Student: The target is a STAS domain-containing protein from Larsenimonas.

Its sequence: MAESLFSRDGIELTAGDGRLCIAGAPDFDHAADLRNEGVEYLKTLEQGSRLTLDAEGVTNASSATLSVLLEWLRTANAASLEVAGVMLSPTLRGLATVTALDEVFDSV

The starting minibinder: MSEEELRELLKEAIELVKEYAERRGIEVNENNILELHFSPRPIRGDEGEYGISLVLSLNEDDSLTVEVYQGDEVVFRREVQ

The predicted pose of the binder on its target:
Amino acid sequence: MAESLFSRDGIELTAGDGRLCIAGAPDFDHAADLRNEGVEYLKTLEQGSRLTLDAEGVTNASSATLSVLLEWLRTANAASLEVAGVMLSPTLRGLATVTALDEVFDSV
Amino acid sequence: MSEEELRELLKEAIELVKEYAERRGIEVNENNILELHFSPRPIRGDEGEYGISLVLSLNEDDSLTVEVYQGDEVVFRREVQ
């Protein structure tokens, strides 16, 4: 089923079946580890696989999390994965709107 | 600090995130935001000691905290209403 890739400071990153799910309140200090762990998971997926990025469980609104999502998207595109969607919590979506990143995430 | 004084404190933190999205009529941009959001702290040496990060936090009172990091160090911090 889902496998834990990162669990620290109340932050969880889980992956399985083409879903990469992040929860908690990640900040700048956690961003690089979260990014790298997700990238490693994405590299295990076969070309053409379906991918969902799920950040609905994120309780704060930091652009560090948005930046991680962007890098996962870049990795997915480079690996020719089929991105089915990017799910943002309401608080993250608020910040994404301020920076016009909501359009990027919605256009996948 | 330098590297053009961190690209002029990231074009003064992208004009305080375009004056906090034009006082919420929002309309904004920016390809450079996407380009500049991501700064690994030296994940490899590729981005070296000059990793520049723009970090935005949306606070519960709807204010926006705008920070610029050089590596792990905050070198610019403003809160915008």

Every structure and binding effect here is predicted, not measured.

The first round is Val17Gln+Glu30Met+Phe38Val. Binder Val17 grazes target Val98, Glu30 has no steady contact, and Phe38 rests on target Ser67. What happens?

Tutor: Predicted binding is far weaker, with no reliable bound arrangement. Three swaps arrive together, so none can be singled out. The starting design stays as the parent sequence, the one each round builds on.

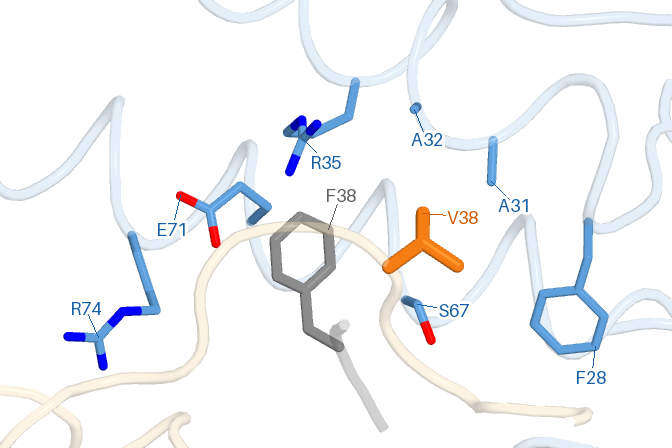
Phe38Val, with the old side chain gray, the new one orange, and target residues including Ser67 and Glu71 blue. These views use one predicted model apiece and draw its polar contacts as dashes; the text follows the consensus of the predictions, so the two can differ.

Student: What about Asn32Ala+Ser57Asn? Binder Asn32 has no steady partner, while Ser57, on the first strand, brushes target Ala61 and Ser62.

Tutor: It ranks far lower, and its placement on the target is uncertain. Such light original contacts don't explain the drop.

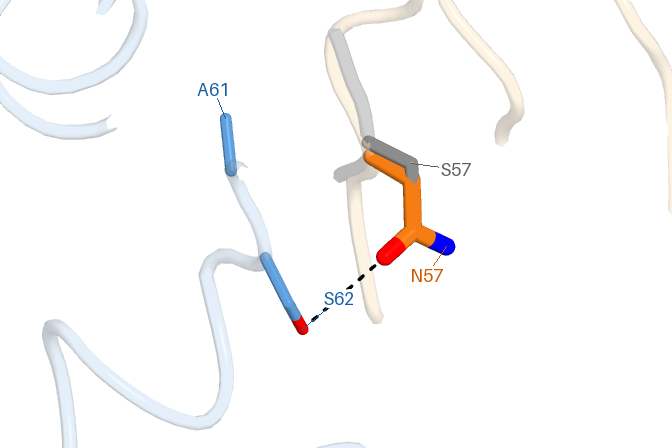
Ser57Asn beside target Ala61 and Ser62.

Student: Leu6Ala+Pro40Gln changes two binder loop residues, of which only Pro40 reaches the target, faintly, at its Arg35. How does that fare?

Tutor: By the model, it is much less likely to bind, and no dependable complex emerges. Shortening a leucine or freeing a proline's backbone could alter the binder's own shape, but neither swap is isolated.

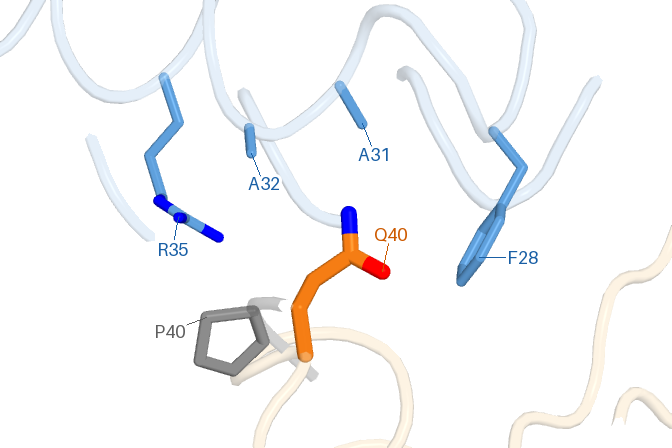
Pro40Gln with target Phe28, Ala31, Ala32 and Arg35.

Student: And Leu34Ile+Arg41Lys+Leu64Tyr? Binder Leu34 lies against target Leu70 and Leu101, Arg41 has no steady contact, and Leu64 skims target Leu95.

Tutor: The modelled interaction gets much weaker, leaving no trustworthy contacts. Isoleucine branches nearer the backbone and tyrosine is bulkier, so either might fit poorly among those target leucines.

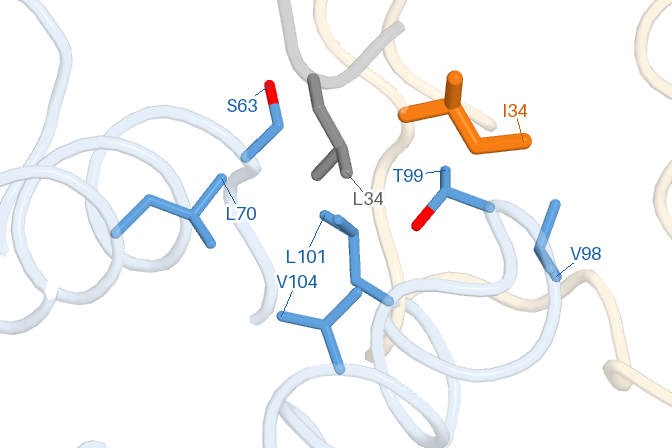
Leu34Ile, laid onto the parent's pose, near target Leu70 and Leu101.

Student: Val55Thr+Leu56Gln alters the binder's first strand. Val55 touches target Phe28, while Leu56 sits against target Ser63 and hydrogen-bonds to it through the backbone. What follows?

Tutor: The pair is expected to reduce affinity sharply, and the binder finds no convincing position. Glutamine could make the same backbone bonds, so perhaps losing leucine's nonpolar packing unsettles the strand.

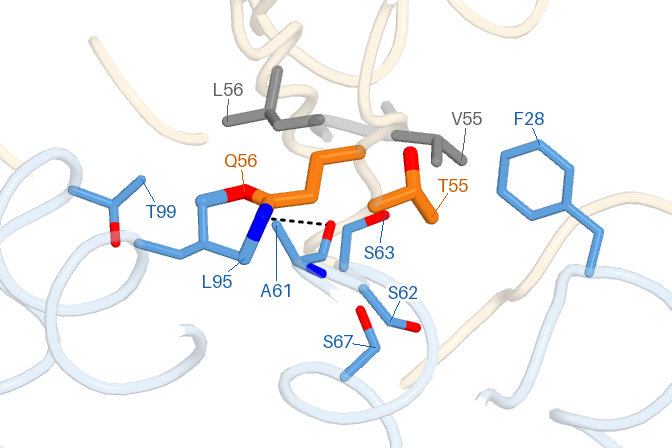
Val55Thr+Leu56Gln with target Phe28, Ser63 and Leu95.

Student: How about Glu30Asp+Leu34Tyr+Leu54Ile? Binder Glu30 lacks a partner, Leu34 meets target Leu70 and Leu101, and Leu54 just reaches target Ser63.

Tutor: This ranks far below the parent sequence, with no clear docking. Tyrosine may be too large and polar for that leucine patch, though the other swaps could contribute.

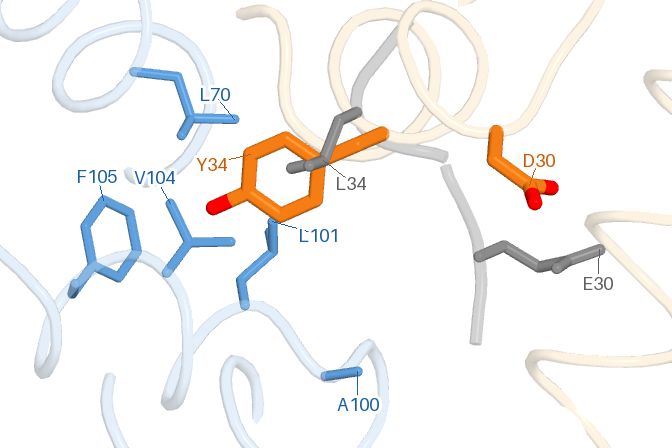
Glu30Asp+Leu34Tyr, overlaid on the parent's pose, with target Leu70, Leu101 and Val104.

Student: In Tyr20His+Pro40Gln+Leu64Ile, binder Tyr20 leans on target Val98, while Pro40 and Leu64 graze target Arg35 and Leu95, respectively. The result?

Tutor: Predicted binding is much weaker, and the bound geometry is unresolved. Histidine would offer the target's valine less nonpolar surface, which is one possible cause among several.

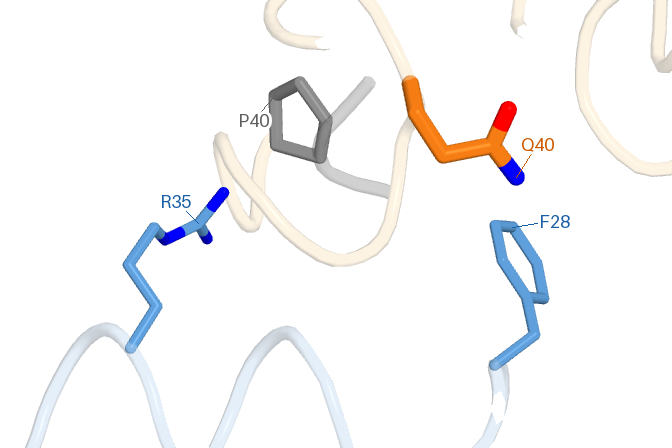
Pro40Gln, placed on the parent's pose, near target Phe28 and Arg35.

Student: What does Val55His+Leu64Arg do? Binder Val55 contacts target Phe28, and Leu64, on the second strand, lightly meets target Leu95.

Tutor: The model makes binding far less likely and cannot place the binder with confidence. A charged arginine may be hard to accommodate in leucine's oily surroundings.

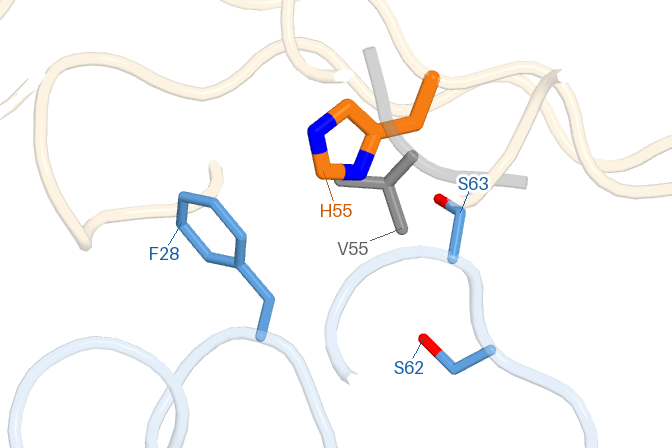
Val55His, superimposed on the parent's pose, with target Phe28, Ser62 and Ser63.

Student: Then Glu30Trp+Phe38Tyr, where binder Glu30 has no steady contact and Phe38 rests on target Ser67?

Tutor: It ranks much lower. Binder Trp30 reaches target Thr99 and Tyr38 still meets target Ser67, but binder Ala21 leaves target Val98. The tryptophan may gain its contact at the expense of neighbouring packing.

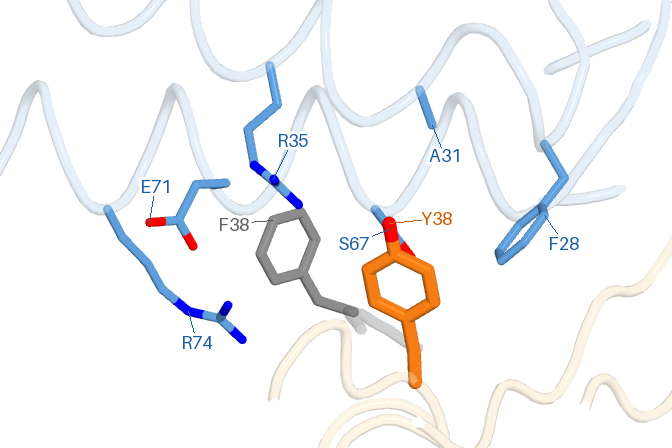
Phe38Tyr with target Ser67, Glu71 and Arg74.

Student: Phe38Leu+Tyr69Glu replaces two binder rings, the first against target Ser67 and the second against target Phe28. What is predicted?

Tutor: The modelled interaction gets far weaker, with no settled pose. Glutamate is a poor partner for a phenyl ring, which makes Tyr69Glu a plausible but unproven cause.

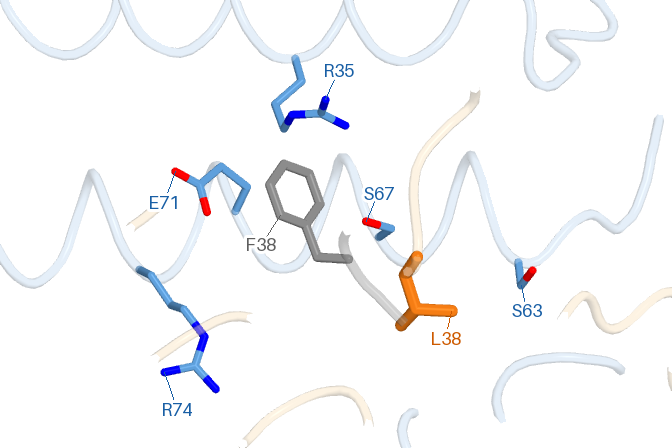
Phe38Leu near target Ser63, Ser67 and Glu71.

Student: And Asn29Ile+Glu30Trp+Leu64Tyr? Binder Asn29 brushes target Ala100, Glu30 has no partner, and Leu64 grazes target Leu95.

Tutor: Together they are expected to reduce affinity greatly. No reliable complex shows why, but added hydrophobic bulk is evidently not enough.

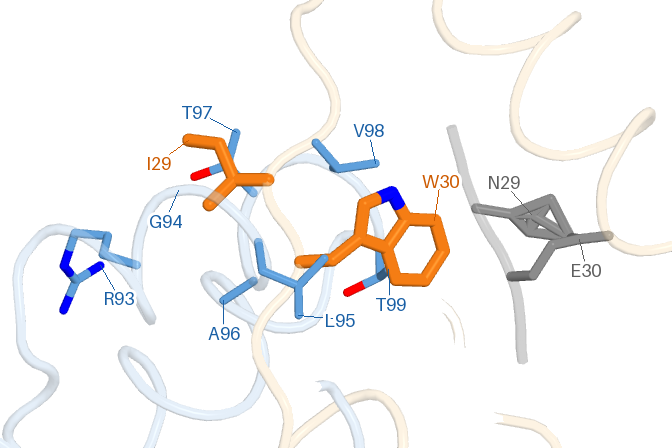
Asn29Ile+Glu30Trp, laid onto the parent's pose, with target Thr97, Val98 and Thr99.

Student: Leu54His+Leu56Val surrounds target Ser63, which binder Leu54 skims and Leu56 holds through packing and backbone hydrogen bonds. How does it compare?

Tutor: Predicted binding is far weaker, and the new contacts are uncertain. Both Leu56 replacements accompany large losses, hinting that leucine's shape matters, though each comes with another swap.

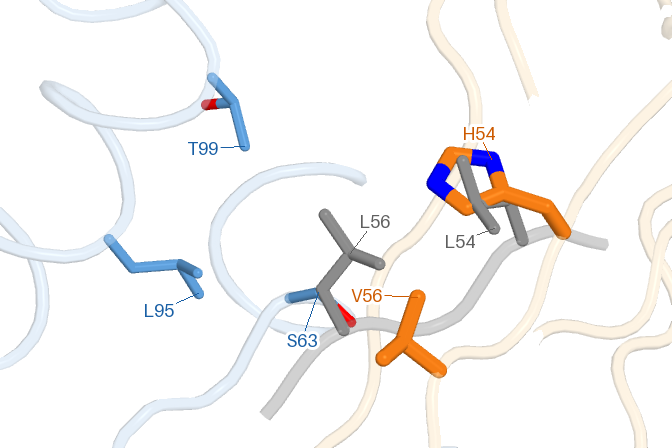
Leu54His+Leu56Val with target Ser63, Leu95 and Thr99.

Student: What of Ser53Trp+Leu58Phe? Binder Ser53 touches target Phe28. Binder Leu58 pairs backbones with target Ala61 and nestles against target Gly94 and Leu95.

Tutor: That ranks far lower, without a credible bound position. Both side chains grow, so crowding could push the strand away from its backbone partners.

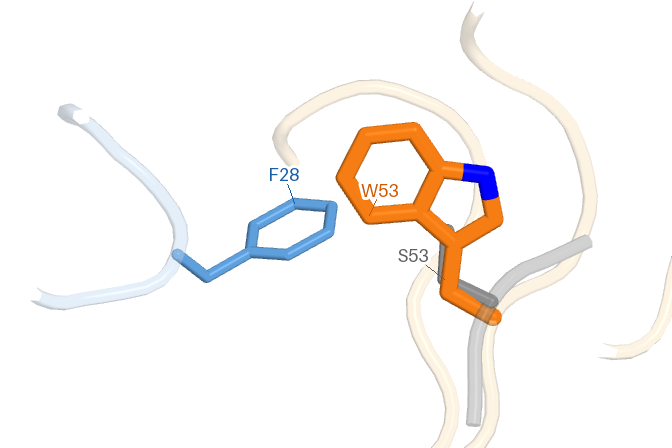
Ser53Trp, overlaid on the parent's pose, beside target Phe28.

Student: How about Asn29Asp+Phe38Glu+Pro40Gln? Binder Asn29 brushes target Ala100, Phe38 rests on target Ser67, and Pro40 grazes target Arg35.

Tutor: The modelled interaction gets stronger, and this becomes the parent sequence. The binder shifts on the target. Its Asp29 and Glu38 have no steady contacts, while its Gln40 lies against target Phe28 and Ser67 and hydrogen-bonds to that serine, as proline's side chain cannot. Pro40Gln also appears in two losing rounds, so the gain probably depends on the combination, perhaps through a rearranged loop.

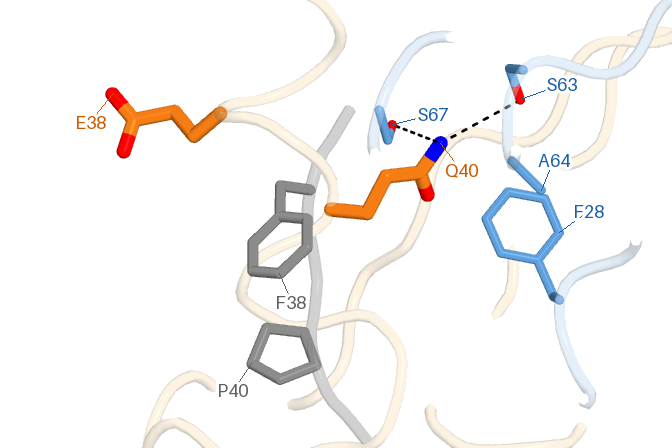
Phe38Glu+Pro40Gln, with the old binder laid onto the new pose, near target Phe28, Ala64 and Ser67.

Student: What about Asn32His+Val55Asn? Binder Asn32 now hydrogen-bonds to the backbone of target Ala100 and touches target Leu101, while binder Val55 still meets target Phe28.

Tutor: Predicted binding is about the same, so the parent sequence stays. Binder His32 keeps the hydrogen bond and contacts target Ala100, Leu101 and Val104. Binder Asn55 trades target Phe28 for a hydrogen bond to target Ser63. The gains and losses may simply balance.

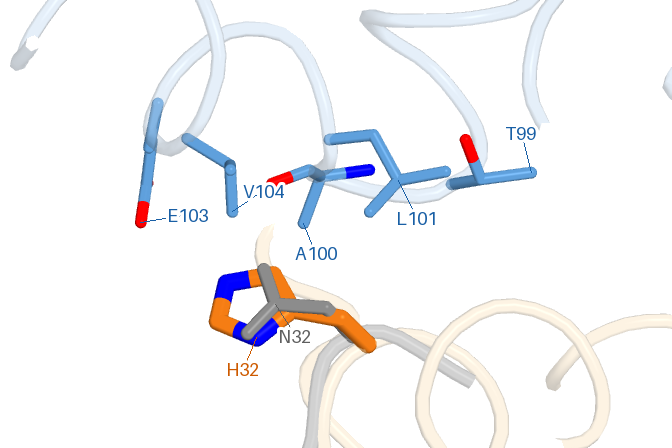
Asn32His with target Ala100, Leu101 and Val104.

Student: Pro42Ala+Asp46Ile changes two binder loop residues, neither in steady contact with the target. What happens?

Tutor: The pair is expected to enhance affinity, and both swaps join the parent sequence. Neither new residue makes a steady contact. Elsewhere, binder Asn32 gains a hydrogen bond to the backbone of target Thr99, binder Arg44 settles on target Phe28, and binder Gln40 stops packing against target Ser67. The effect looks indirect: removing a proline and a charge may let the loop sit differently.

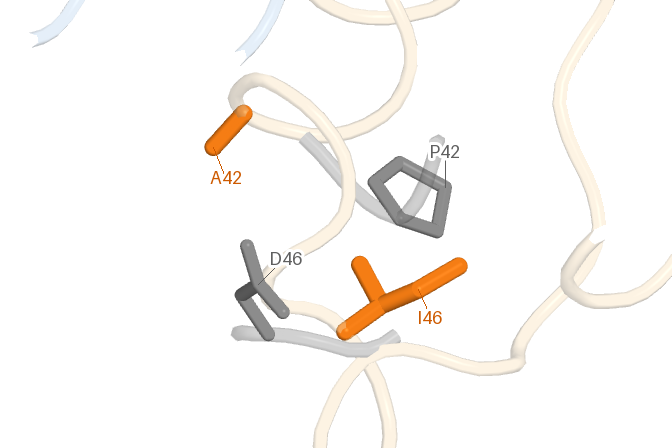
Pro42Ala+Asp46Ile, with the old binder laid onto the new pose and no target residue close enough to draw.

Student: And Gln40Asp+Leu58Met? Binder Gln40 now touches target Phe28 and Ala64. Binder Leu58 still bonds to the backbone of target Ala61 and lies against target Gly94 and Leu95.

Tutor: It is far less likely to bind, by the model. The pose moves, and binder Met58 keeps leucine's contacts, but Asp40 only grazes target Ser67. That points toward the short, charged aspartate suiting the nonpolar Phe28 and Ala64 patch poorly, although methionine isn't cleared.

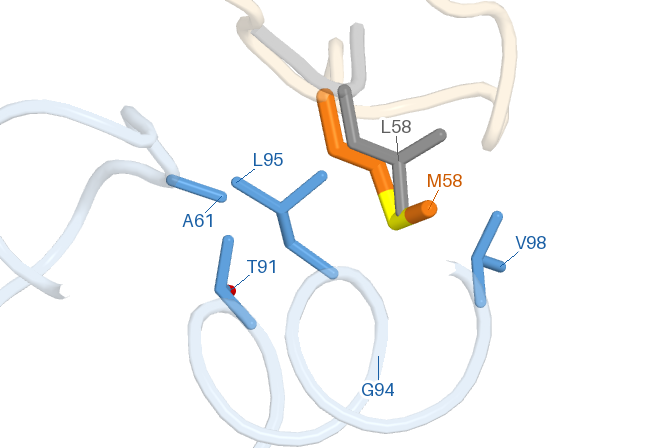
Leu58Met with target Ala61, Gly94 and Leu95.

Student: Consider Asn32Ala+Ser57Asn+Gln70Arg. Binder Asn32 bonds to the backbones of target Thr99 and Ala100 and touches target Leu101. Binder Ser57 brushes target Ala61 and Ser62, and binder Gln70 has no steady partner.

Tutor: It ranks about level with the parent sequence and isn't kept. Binder Ala32 loses the hydrogen bonds but retains target Leu101, Asn57 presses on target Ser62, and Arg70 finds no partner. Binder Gln40 gains a backbone hydrogen bond with target Ser67, so the new contacts may offset those lost.

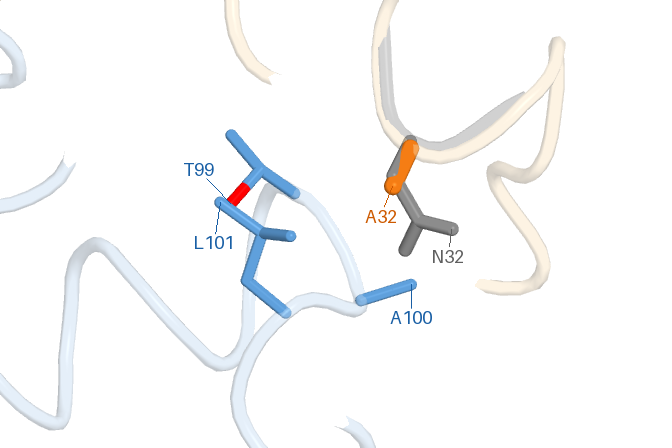
Asn32Ala beside target Thr99, Ala100 and Leu101.

Student: What about Asn32Ala+Ser57Asn+Glu79Val? The first two start from those same contacts, and Glu79, on the binder's third strand, has no steady one.

Tutor: Expected affinity is essentially unchanged, and the parent sequence stays. Binder Ala32, Asn57 and Gln40 behave as in the previous round, and Val79 stays off the target. Asn32Ala+Ser57Asn ranks far lower in the starting design, so tolerance for that pair seems to depend on the surrounding sequence.

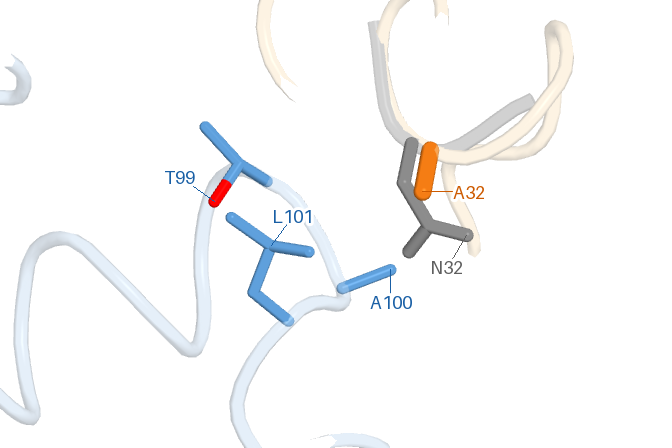
Target Thr99, Ala100 and Leu101 around the binder's Asn32Ala swap.

Student: Which design comes out best overall?

Tutor: The one carrying Asn29Asp+Phe38Glu+Pro40Gln+Pro42Ala+Asp46Ile. It ranks far higher than the start, and its interface is confidently predicted.

Its sequence: MSEEELRELLKEAIELVKEYAERRGIEVDENNILELHESQRAIRGIEGEYGISLVLSLNEDDSLTVEVYQGDEVVFRREVQ

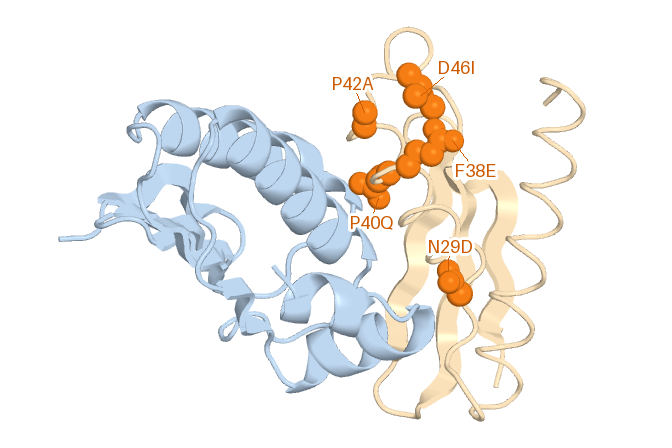
The whole final complex, with the target pale blue, the binder pale orange, and side chains that differ from the start as orange spheres.

Student: So what does this target want from a binder?

Tutor: The predictions favor a strand that pairs with the target's backbone, binder Leu56 with target Ser63 and binder Leu58 with target Ala61. Nonpolar side chains surround it. Binder Val55 and Tyr69 cover target Phe28, Leu58 meets target Gly94 and Leu95, and Leu36 lies against target Leu66, Leu70 and Leu101. Binder Tyr20, Ala21, Ile26 and Ile33 cover the target's Thr97 to Thr99 stretch.

They also favor a loop that mixes polar bonds with packing. Binder Glu35 forms a salt bridge with target Arg74, and binder Ser39 hydrogen-bonds to target Glu71 and Arg74. The long side chains of binder Gln40 and Arg44 reach target Phe28, while binder Ile43 fits among target Ala31, Ala32, Arg35, Val68 and Glu71. Binder Asn32 bonds to the target's backbone, though histidine or alanine there, like asparagine at 55, appears tolerated in later combinations.

They disfavor designs that replace binder Leu56, put aspartate at 40 or glutamate at 69, or add large rings at 53 and 58. All those swaps come with others, so each warning is an inference.